# Varying an antibody against the protease Prp

The target is the ribosomal processing cysteine protease Prp from Eubacteriales: MIQVNVEKKQGNYRKFSIDGHAEYAEAGQDIVCAAVSALVINTINSIEEFTEDAFTCDCKDGMIQNWEFTSGVSDKAALLMDALVLGLENIEKSYGTEYLTVEVNEE

The starting antibody Fv, numbered sequentially along each chain: VH: QVQLQQSGPRLVRPSQTLSLTCAISGDSISSIRASWSWIRQSPSRGLEWLGRTMYFMVWWNDYAVSVKSRITVNPDTSRNQFTLQLNSVTPEDTALYYCAREGSESQTSNHRYFDYWGQGTLVTVSS VL: QSALTQPASVSGSPGQSITISCTGTSSDVDLIKYINWYQQHPDKAPKVLLYEVSKRPSGVSSRFSGSKSGNTASLTISGLQAEDQADYHCSSGRAYRPSVFGGGTKLTVL

In silico complex, binder last:
Amino acid sequence: MIQVNVEKKQGNYRKFSIDGHAEYAEAGQDIVCAAVSALVINTINSIEEFTEDAFTCDCKDGMIQNWEFTSGVSDKAALLMDALVLGLENIEKSYGTEYLTVEVNEE
Amino acid sequence: QVQLQQSGPRLVRPSQTLSLTCAISGDSISSIRASWSWIRQSPSRGLEWLGRTMYFMVWWNDYAVSVKSRITVNPDTSRNQFTLQLNSVTPEDTALYYCAREGSESQTSNHRYFDYWGQGTLVTVSS
Amino acid sequence: QSALTQPASVSGSPGQSITISCTGTSSDVDLIKYINWYQQHPDKAPKVLLYEVSKRPSGVSSRFSGSKSGNTASLTISGLQAEDQADYHCSSGRAYRPSVFGGGTKLTVL
């Protein structure tokens, strides 16, 4: 199971963490892992390419333990984070919480 | 201590496939903090990044546009190594080939640099 | 043609300071955010001198410093020594993006 935790503050998603494996198929052929990985990579790359917003990524033992804006969240970055959460929640809905859980907490 | 050891043939004929192997010790090829690249160097082109493989939940490959149609970089987790395959080589592919780890000392940025390099393999493409 | 432009050669005398430039194209100003510098002696693999524009790995002399301004990153070598004679490469490296190298600069110590 992949566990995604997202923190929201004043209407904006500001930080997230991702841990685990979906175990939908063998490692390297897991379609749920591939979908989550593509959304996350594209979002991080898009924030870096299209905005000036600063962030940190704390990655340890093959996990994203903490990804977090260190600046304010621009309108473009907010939209990209909204799209990430939408995509992740759609994957959770399509495959079930036995493969992916997305938890959104305020503050 | 991370070490990268290269192996493979030094002479390849035109139209054949160039294949090189990079064995990793002191780190795991599936480490999320690193990606694994092939870089070549020639007098006419200088240093040229060719491609990389990296692991984030699944394997990702990223290739330079100039070689994208001919290149494959393959991880081998069981042997903790990765390979370069460059198809349909010509004399213009004659170069000194390096494997390298692309990592970051800072966990707080997207910055990456090549902190460990293999010893280099001079590959000549000729009849 | 590389998206990072370096002078083909520079020269200086022992004890002098020299600067090697690395300029991105106007359409690729973000390349300069991620500049690293490598030193390469003959028949050796490149070795990282500076990363993240200006940071030095352990064991690299403080004579090597880096900066950026506008669309140009600079490597400065102070107190030039004979062993500084080498090739110097800038590169732009960022996660999940193709890496880019400059054309390289040959430093001659006179």
């Amino acid at each position: 199971m992949i566990q995604v935790n997202v923190e929201k503050k004043q209407g904006n998603y500001r930080k997230f963490s991702i841990d685990g494996h979906a175990e939908y198929a063998e490692a390297g052929q897991d379609i749920v892992c591939a979908a989550v990985s593509a959304l996350v990579i594209n979002t991080i790359n898009s924030i870096e390419e299209f905005t000036e917003d600063a962030f940190t990524c704390d990655c340890k033992d093959g996990m994203i333990q903490n990804w977090e804006f260190t600046s304010g969240v621009s309108d473009k970055a907010a939209l990209l984070m909204d799209a990430l959460v939408l995509g992740l929640e759609n994957i959770e809905k399509s495959y079930g919480t036995e493969y992916l859980t997305v938890e959104v907490n305020e503050e | 201590q991370v070490q990268l050891q290269q192996s493979g043939p030094r002479l390849v004929r035109p139209s054949q496939t160039l294949s090189l192997t990079c064995a990793i010790s002191g780190d795991s090829i599936s480490s999320i903090r690193a990606s694994w690249s092939w870089i070549r160097q020639s007098p006419s082109r200088g240093l040229e990044w060719l491609g990389r493989t990296m692991y984030f939940m699944v394997w990702w490959n990223d290739y330079a546009v100039s070689v994208k149609s001919r290149i494959t970089v393959n991880p081998d987790t069981s042997r903790n190594q990765f390979t370069l395959q460059l198809n349909s080589v010509t004399p213009e592919d004659t170069a000194l080939y390096y494997c390298a780890r692309e990592g970051s000392e800072s966990q707080t940025s997207n910055h990456r640099y090549f902190d460990y390099w293999g010893q280099g393999t001079l590959v000549t493409v000729s009849s | 043609q590389s998206a990072l432009t370096q002078p083909a050669s520079v020269s200086g005398s022992p004890g002098q300071s020299i600067t090697i430039s690395c300029t991105g194209t106007s359409s690729d100003v973000d390349l300069i955010k991620y500049i690293n510098w490598y030193q390469q002696h003959p028949d050796k693999a490149p070795k990282v001198l500076l990363y993240e524009v200006s940071k030095r790995p352990s064991g690299v002399s403080s004579r090597f410093s880096g900066s950026k301004s506008g669309n140009t990153a600079s490597l400065t070598i102070s107190g030039l020594q004979a062993e500084d004679q080498a090739d110097y490469h800038c590169s732009s490296g960022r996660a999940y993006r193709p890496s880019v190298f400059g054309g390289g600069t040959k430093l001659t110590v006179l």

All structures and binding effects here are computed, not measured.

## Light-chain D to K at position 30

Would you expect this charge reversal to destabilise the complex? No, the complex is likely stabilised. D30 sits near the target's similarly charged E49. Lysine presumably relieves that repulsion, and it hydrogen-bonds to the target backbone at E48, E49 and T51. This mutant becomes the parent sequence.

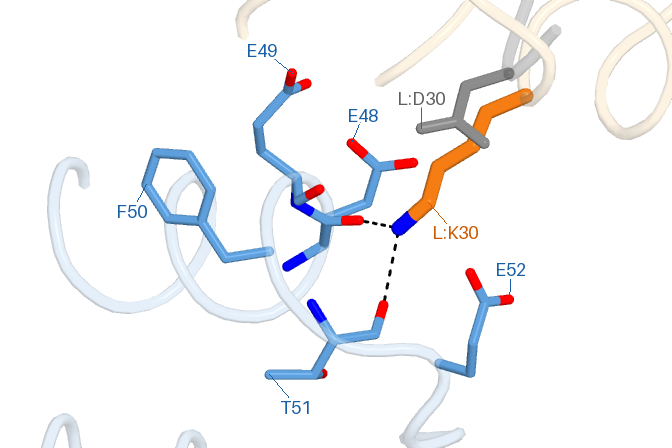
Light-chain D to K at position 30, with the old side chain gray, the new one orange and target residues E48 to E52 blue. Only one of the repeated predictions is pictured each time, with dashes for its possible hydrogen bonds; the description keeps to bonds found in a majority of the models.

## Heavy-chain M to N at position 57, light-chain Y to R at position 96

Is it true that these substitutions would impair recognition? Yes, predicted recognition suffers badly. M57 nestles among target I2, C33, V36, S37 and M63, while Y96 meets target I41 and N45. Polar replacements probably suit these largely hydrophobic surfaces poorly, but the mutant cannot be placed reliably.

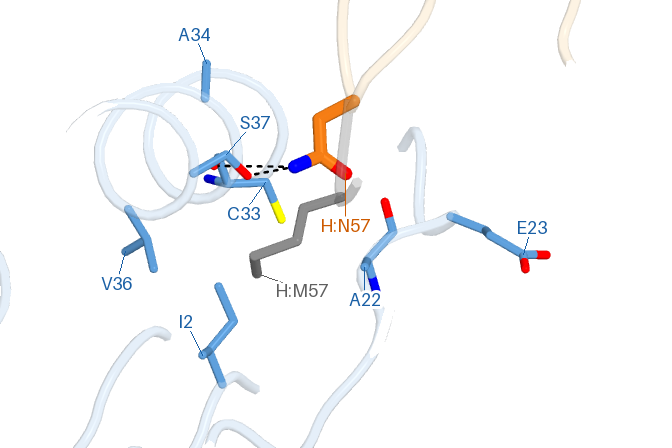
Heavy-chain M to N at position 57, with target I2, C33, V36 and S37.

## Heavy-chain Y to F at position 55 and N to I at position 110

Does this pair tighten or loosen the modelled complex? It tightens it. Position 110 trades target E48 for C57 and keeps target F55, plausible company for a nonpolar isoleucine. The new phenylalanine has no lasting contact, though either substitution could contribute. Both are kept.

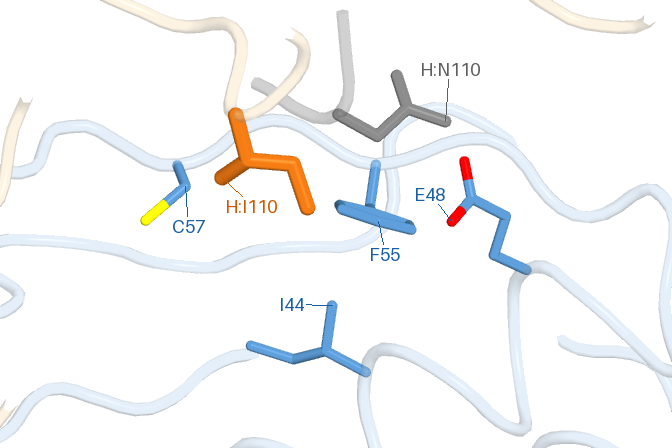
Heavy-chain N to I at position 110, with target I44, E48, F55 and C57.

## Light-chain Y to M at position 34 and R to L at position 94

Do these substitutions make a weaker binder? Yes, predicted binding is weaker. Both original residues rest against target E48, and R94 forms a salt bridge with target E49. Neither nonpolar replacement engages this acidic patch.

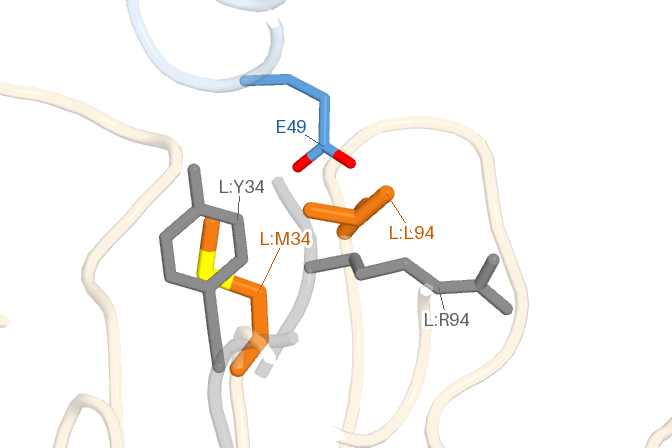
Light-chain Y to M at position 34 and R to L at position 94, with target E49 and the old binder overlaid on the new pose.

## Heavy-chain T to N at position 108, light-chain K to R at position 30 and R to L at position 97

Would you expect this trio to destabilise the complex? Yes, it is likely destabilised. N108 keeps a backbone hydrogen bond to target C57 but leaves T56. Position 30 switches its salt bridge from target E52 to E49, while L97 cannot pair charges with E49. Any of these might be responsible.

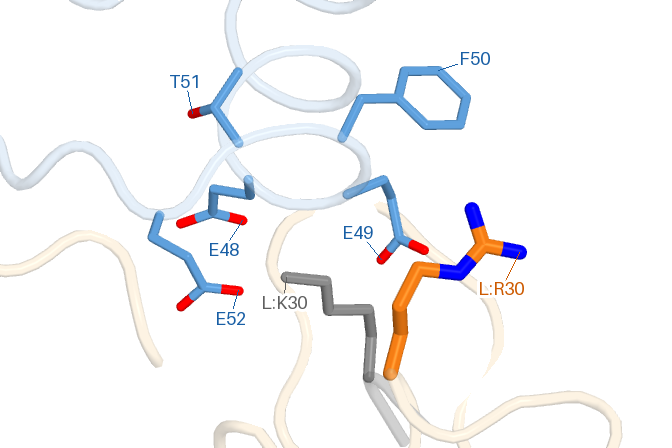
Light-chain K to R at position 30, with target E48 to E52.

## Light-chain K to R at position 33 and Y to H at position 34

Is it true that this pair would impair recognition? Yes, modelled recognition is impaired. Position 33 exchanges a hydrogen bond to target E48's backbone for a salt bridge with E52. H34 hydrogen-bonds to target E48, where tyrosine lay against it. These reasonable contacts leave the decline unexplained.

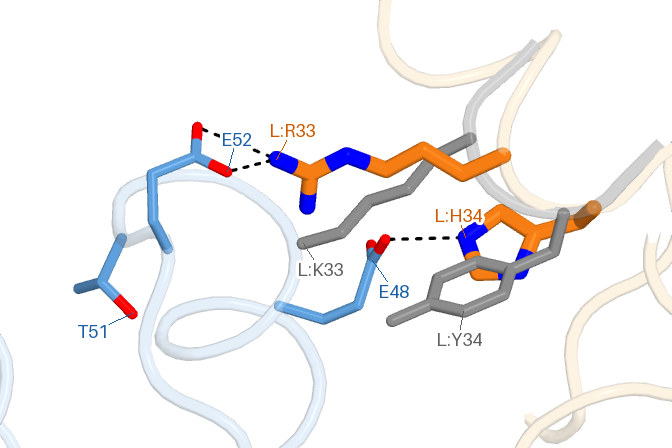
Light-chain K to R at position 33 and Y to H at position 34, with target E48, T51 and E52.

## Light-chain D to L at position 28 and K to R at position 30

Do these substitutions tighten or loosen the computed complex? They loosen it greatly. L28 removes a negative charge near target E49, which sounds helpful. However, R30 again pairs with target E49 instead of E52, and light-chain Y96 loses target I44. Arginine may fit poorly here, though it is not tested alone.

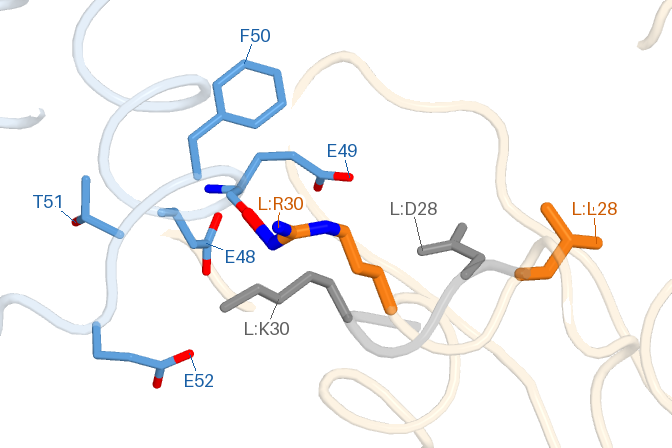
Light-chain D to L at position 28 and K to R at position 30, with target E48 to E52.

## Heavy-chain F to I at position 56

Does isoleucine here make a weaker binder? Yes, it is predicted to. F56 spans target S37, V40, I41 and I64. Isoleucine retains only I41 and the backbone hydrogen bond to S37, suggesting it is too small to fill this hydrophobic site.

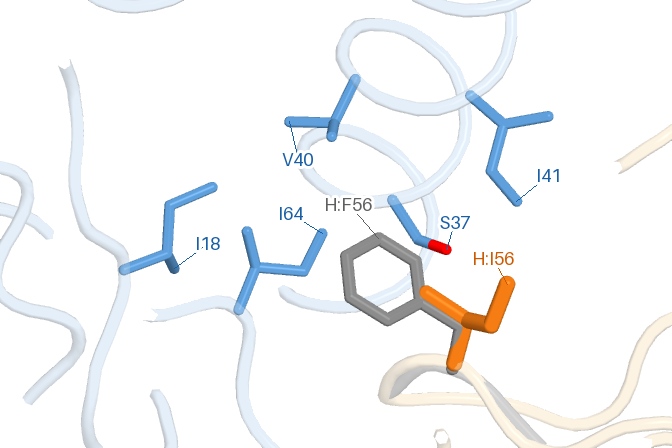
Heavy-chain F to I at position 56, with target S37, V40, I41 and I64.

## Heavy-chain Q to S at position 107, light-chain A to M at position 95 and Y to F at position 96

Would you expect this combination to destabilise the complex? No, it is likely stabilised. Alanine only grazes the target, whereas the longer M95 reaches its C59. F96 preserves tyrosine's contacts, S107 stays peripheral, and heavy-chain M57 gains target I18. Extra hydrophobic contact may explain the gain. All three join the parent sequence.

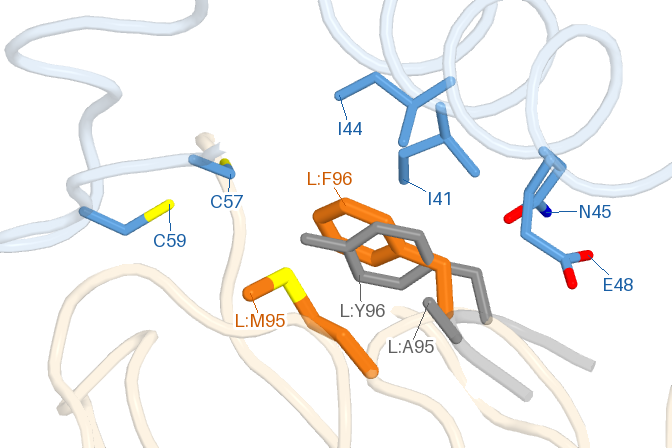
Light-chain A to M at position 95 and Y to F at position 96, with target I41, I44, N45 and C59.

## Light-chain F to L at position 96

Is it true that leucine here would impair recognition? Yes, predicted recognition falls sharply. Contact with target I41 and the backbone hydrogen bond to N45 survive, but I44 is lost. Covering both isoleucines seems to take a ring.

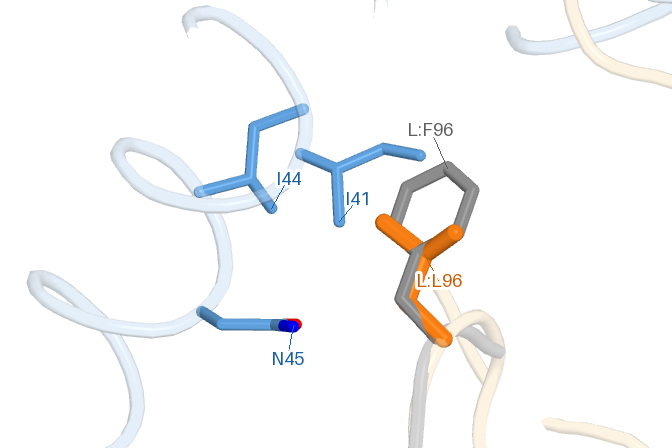
Light-chain F to L at position 96, with target I41, I44 and N45.

## Heavy-chain R to M at position 33 and T to S at position 108

Does this pair tighten or loosen the complex? Neither; the modelled complex is about unchanged. M33 settles against target C59 as heavy-chain I32 leaves it. S108 loses target D58 but keeps T56 and the backbone bond to C57. The changes may balance, and the parent sequence stands.

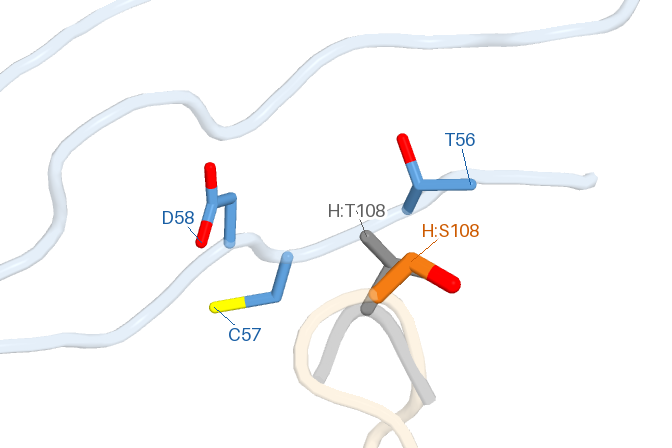
Heavy-chain T to S at position 108, with target T56, C57 and D58.

## Light-chain F to Y at position 96

Does restoring tyrosine make a weaker binder? Yes, computed binding weakens. Both rings touch target I41 and I44, with the same backbone bond to N45, so contacts offer no explanation. Tyrosine's hydroxyl may be costly to shield from water.

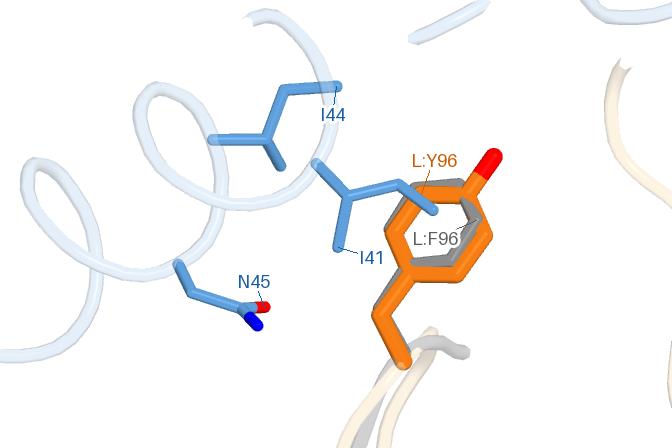
Light-chain F to Y at position 96, with target I41, I44 and N45.

## Light-chain Y to F at position 34 and F to Y at position 96

Would you expect this exchange to destabilise the complex? Yes, it is likely much less stable. F34 cannot hydrogen-bond to target E48, Y96 loses target I44, and light-chain M95 leaves target C59. The drop exceeds that for Y96 alone, suggesting Y34's hydroxyl matters.

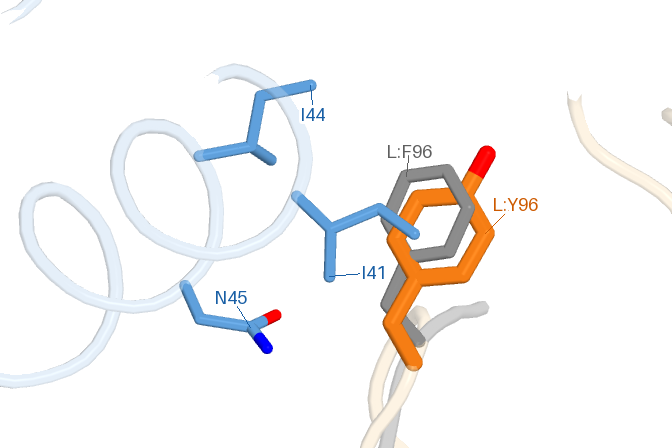
Light-chain F to Y at position 96, alongside target I41, I44 and N45.

## Heavy-chain S to V at position 109, light-chain K to L at position 30

Is it true that these substitutions would impair recognition? Yes, severely, by prediction. V109 adds contact with target C57 and C59, but heavy-chain T108 loses its backbone bond to C57. L30 forfeits lysine's hydrogen bonds and its salt bridge with target E52. The polar losses probably outweigh the added packing.

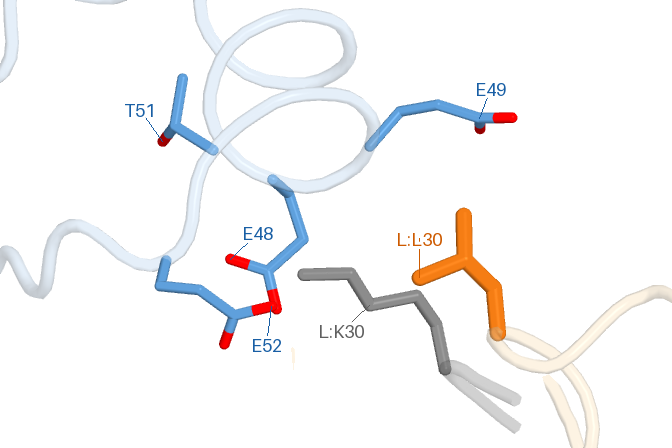
Light-chain K to L at position 30, with target E48, E49, T51 and E52.

## Heavy-chain R to G at position 33, light-chain K to S at position 30 and F to G at position 96

Do these smaller residues tighten or loosen the modelled complex? They loosen it greatly. R33 has little contact to lose, but G96 abandons target I41 and I44. S30 hydrogen-bonds to target E49 without replacing lysine's salt bridge. Both light-chain losses plausibly contribute.

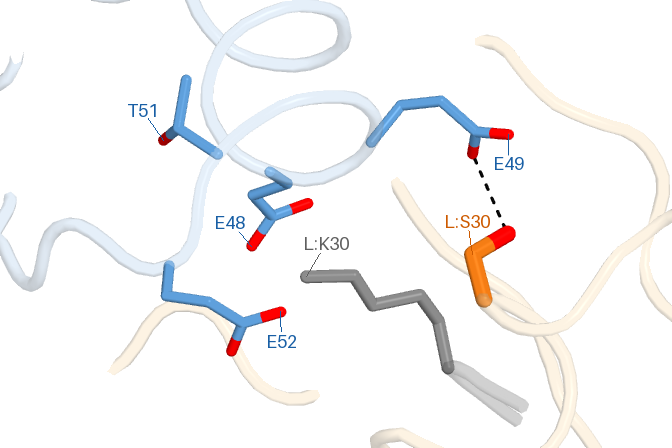
Light-chain K to S at position 30, with target E48, E49, T51 and E52.

## Heavy-chain I to S at position 32 and M to F at position 54

Does this pair make a weaker binder? No, a stronger one is predicted. F54 reaches target I41, where methionine had no lasting contact. S32 trades target M63 for K60 and hydrogen-bonds to G62's backbone. Nearby, heavy-chain R33 pairs with target D58 and heavy-chain M57 gains a backbone bond to target G62, perhaps offsetting heavy-chain F56's lost bond to target S37. Both substitutions are kept.

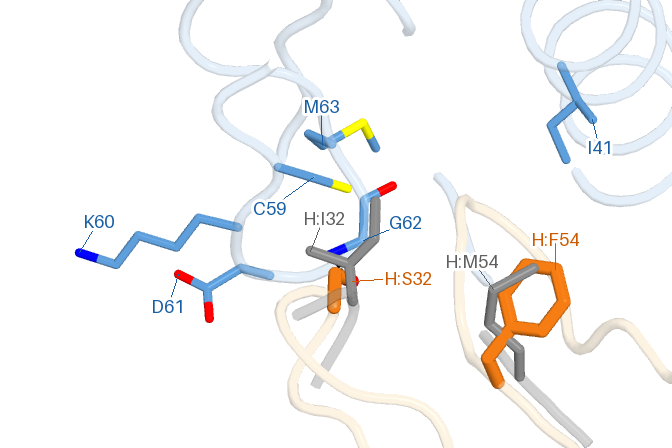
Heavy-chain I to S at position 32 and M to F at position 54, with target I41 and C59 to M63.

## What Prp wants from a binder

That last mutant is the best overall, predicted to bind far better than the start: VH: QVQLQQSGPRLVRPSQTLSLTCAISGDSISSSRASWSWIRQSPSRGLEWLGRTFFFMVWWNDYAVSVKSRITVNPDTSRNQFTLQLNSVTPEDTALYYCAREGSESSTSIHRYFDYWGQGTLVTVSS VL: QSALTQPASVSGSPGQSITISCTGTSSDVKLIKYINWYQQHPDKAPKVLLYEVSKRPSGVSSRFSGSKSGNTASLTISGLQAEDQADYHCSSGRMFRPSVFGGGTKLTVL

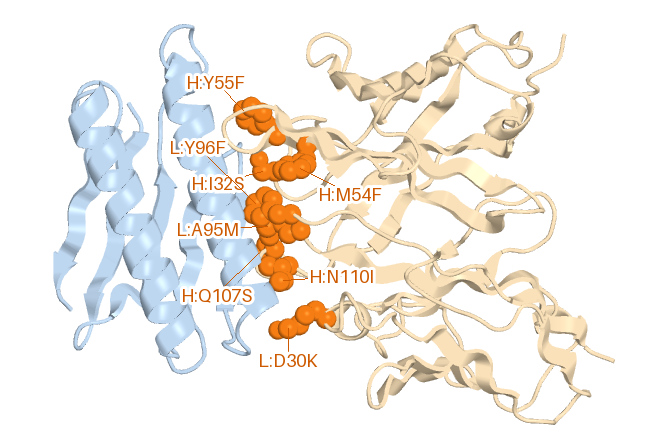
The final complex, with the target pale blue, the binder pale orange and side chains that differ from the start as orange spheres.

The predictions favor large hydrophobic side chains along the target helix from C33 to I44. Heavy-chain F54, F56, M57, V58 and W60 cover it together with light-chain F96. Single substitutions give the clearest evidence: phenylalanine beats isoleucine at heavy-chain 56, and both leucine and tyrosine at light-chain 96.

At the target's acidic E48, E49 and E52, they favor positive charges and hydrogen-bond donors: light-chain K30 most clearly, with K33, Y34, R94 and R97. Along target F55 to G62, the best design combines hydrogen bonds from heavy-chain S32 and the T108 backbone with nonpolar contact from heavy-chain I110 and light-chain M95.

The predictions discourage shrinking the key rings, putting polar residues on the hydrophobic face, or meeting the glutamates with acidic or nonpolar side chains. Even lysine to arginine deserves caution there, since every mutant containing it fares worse.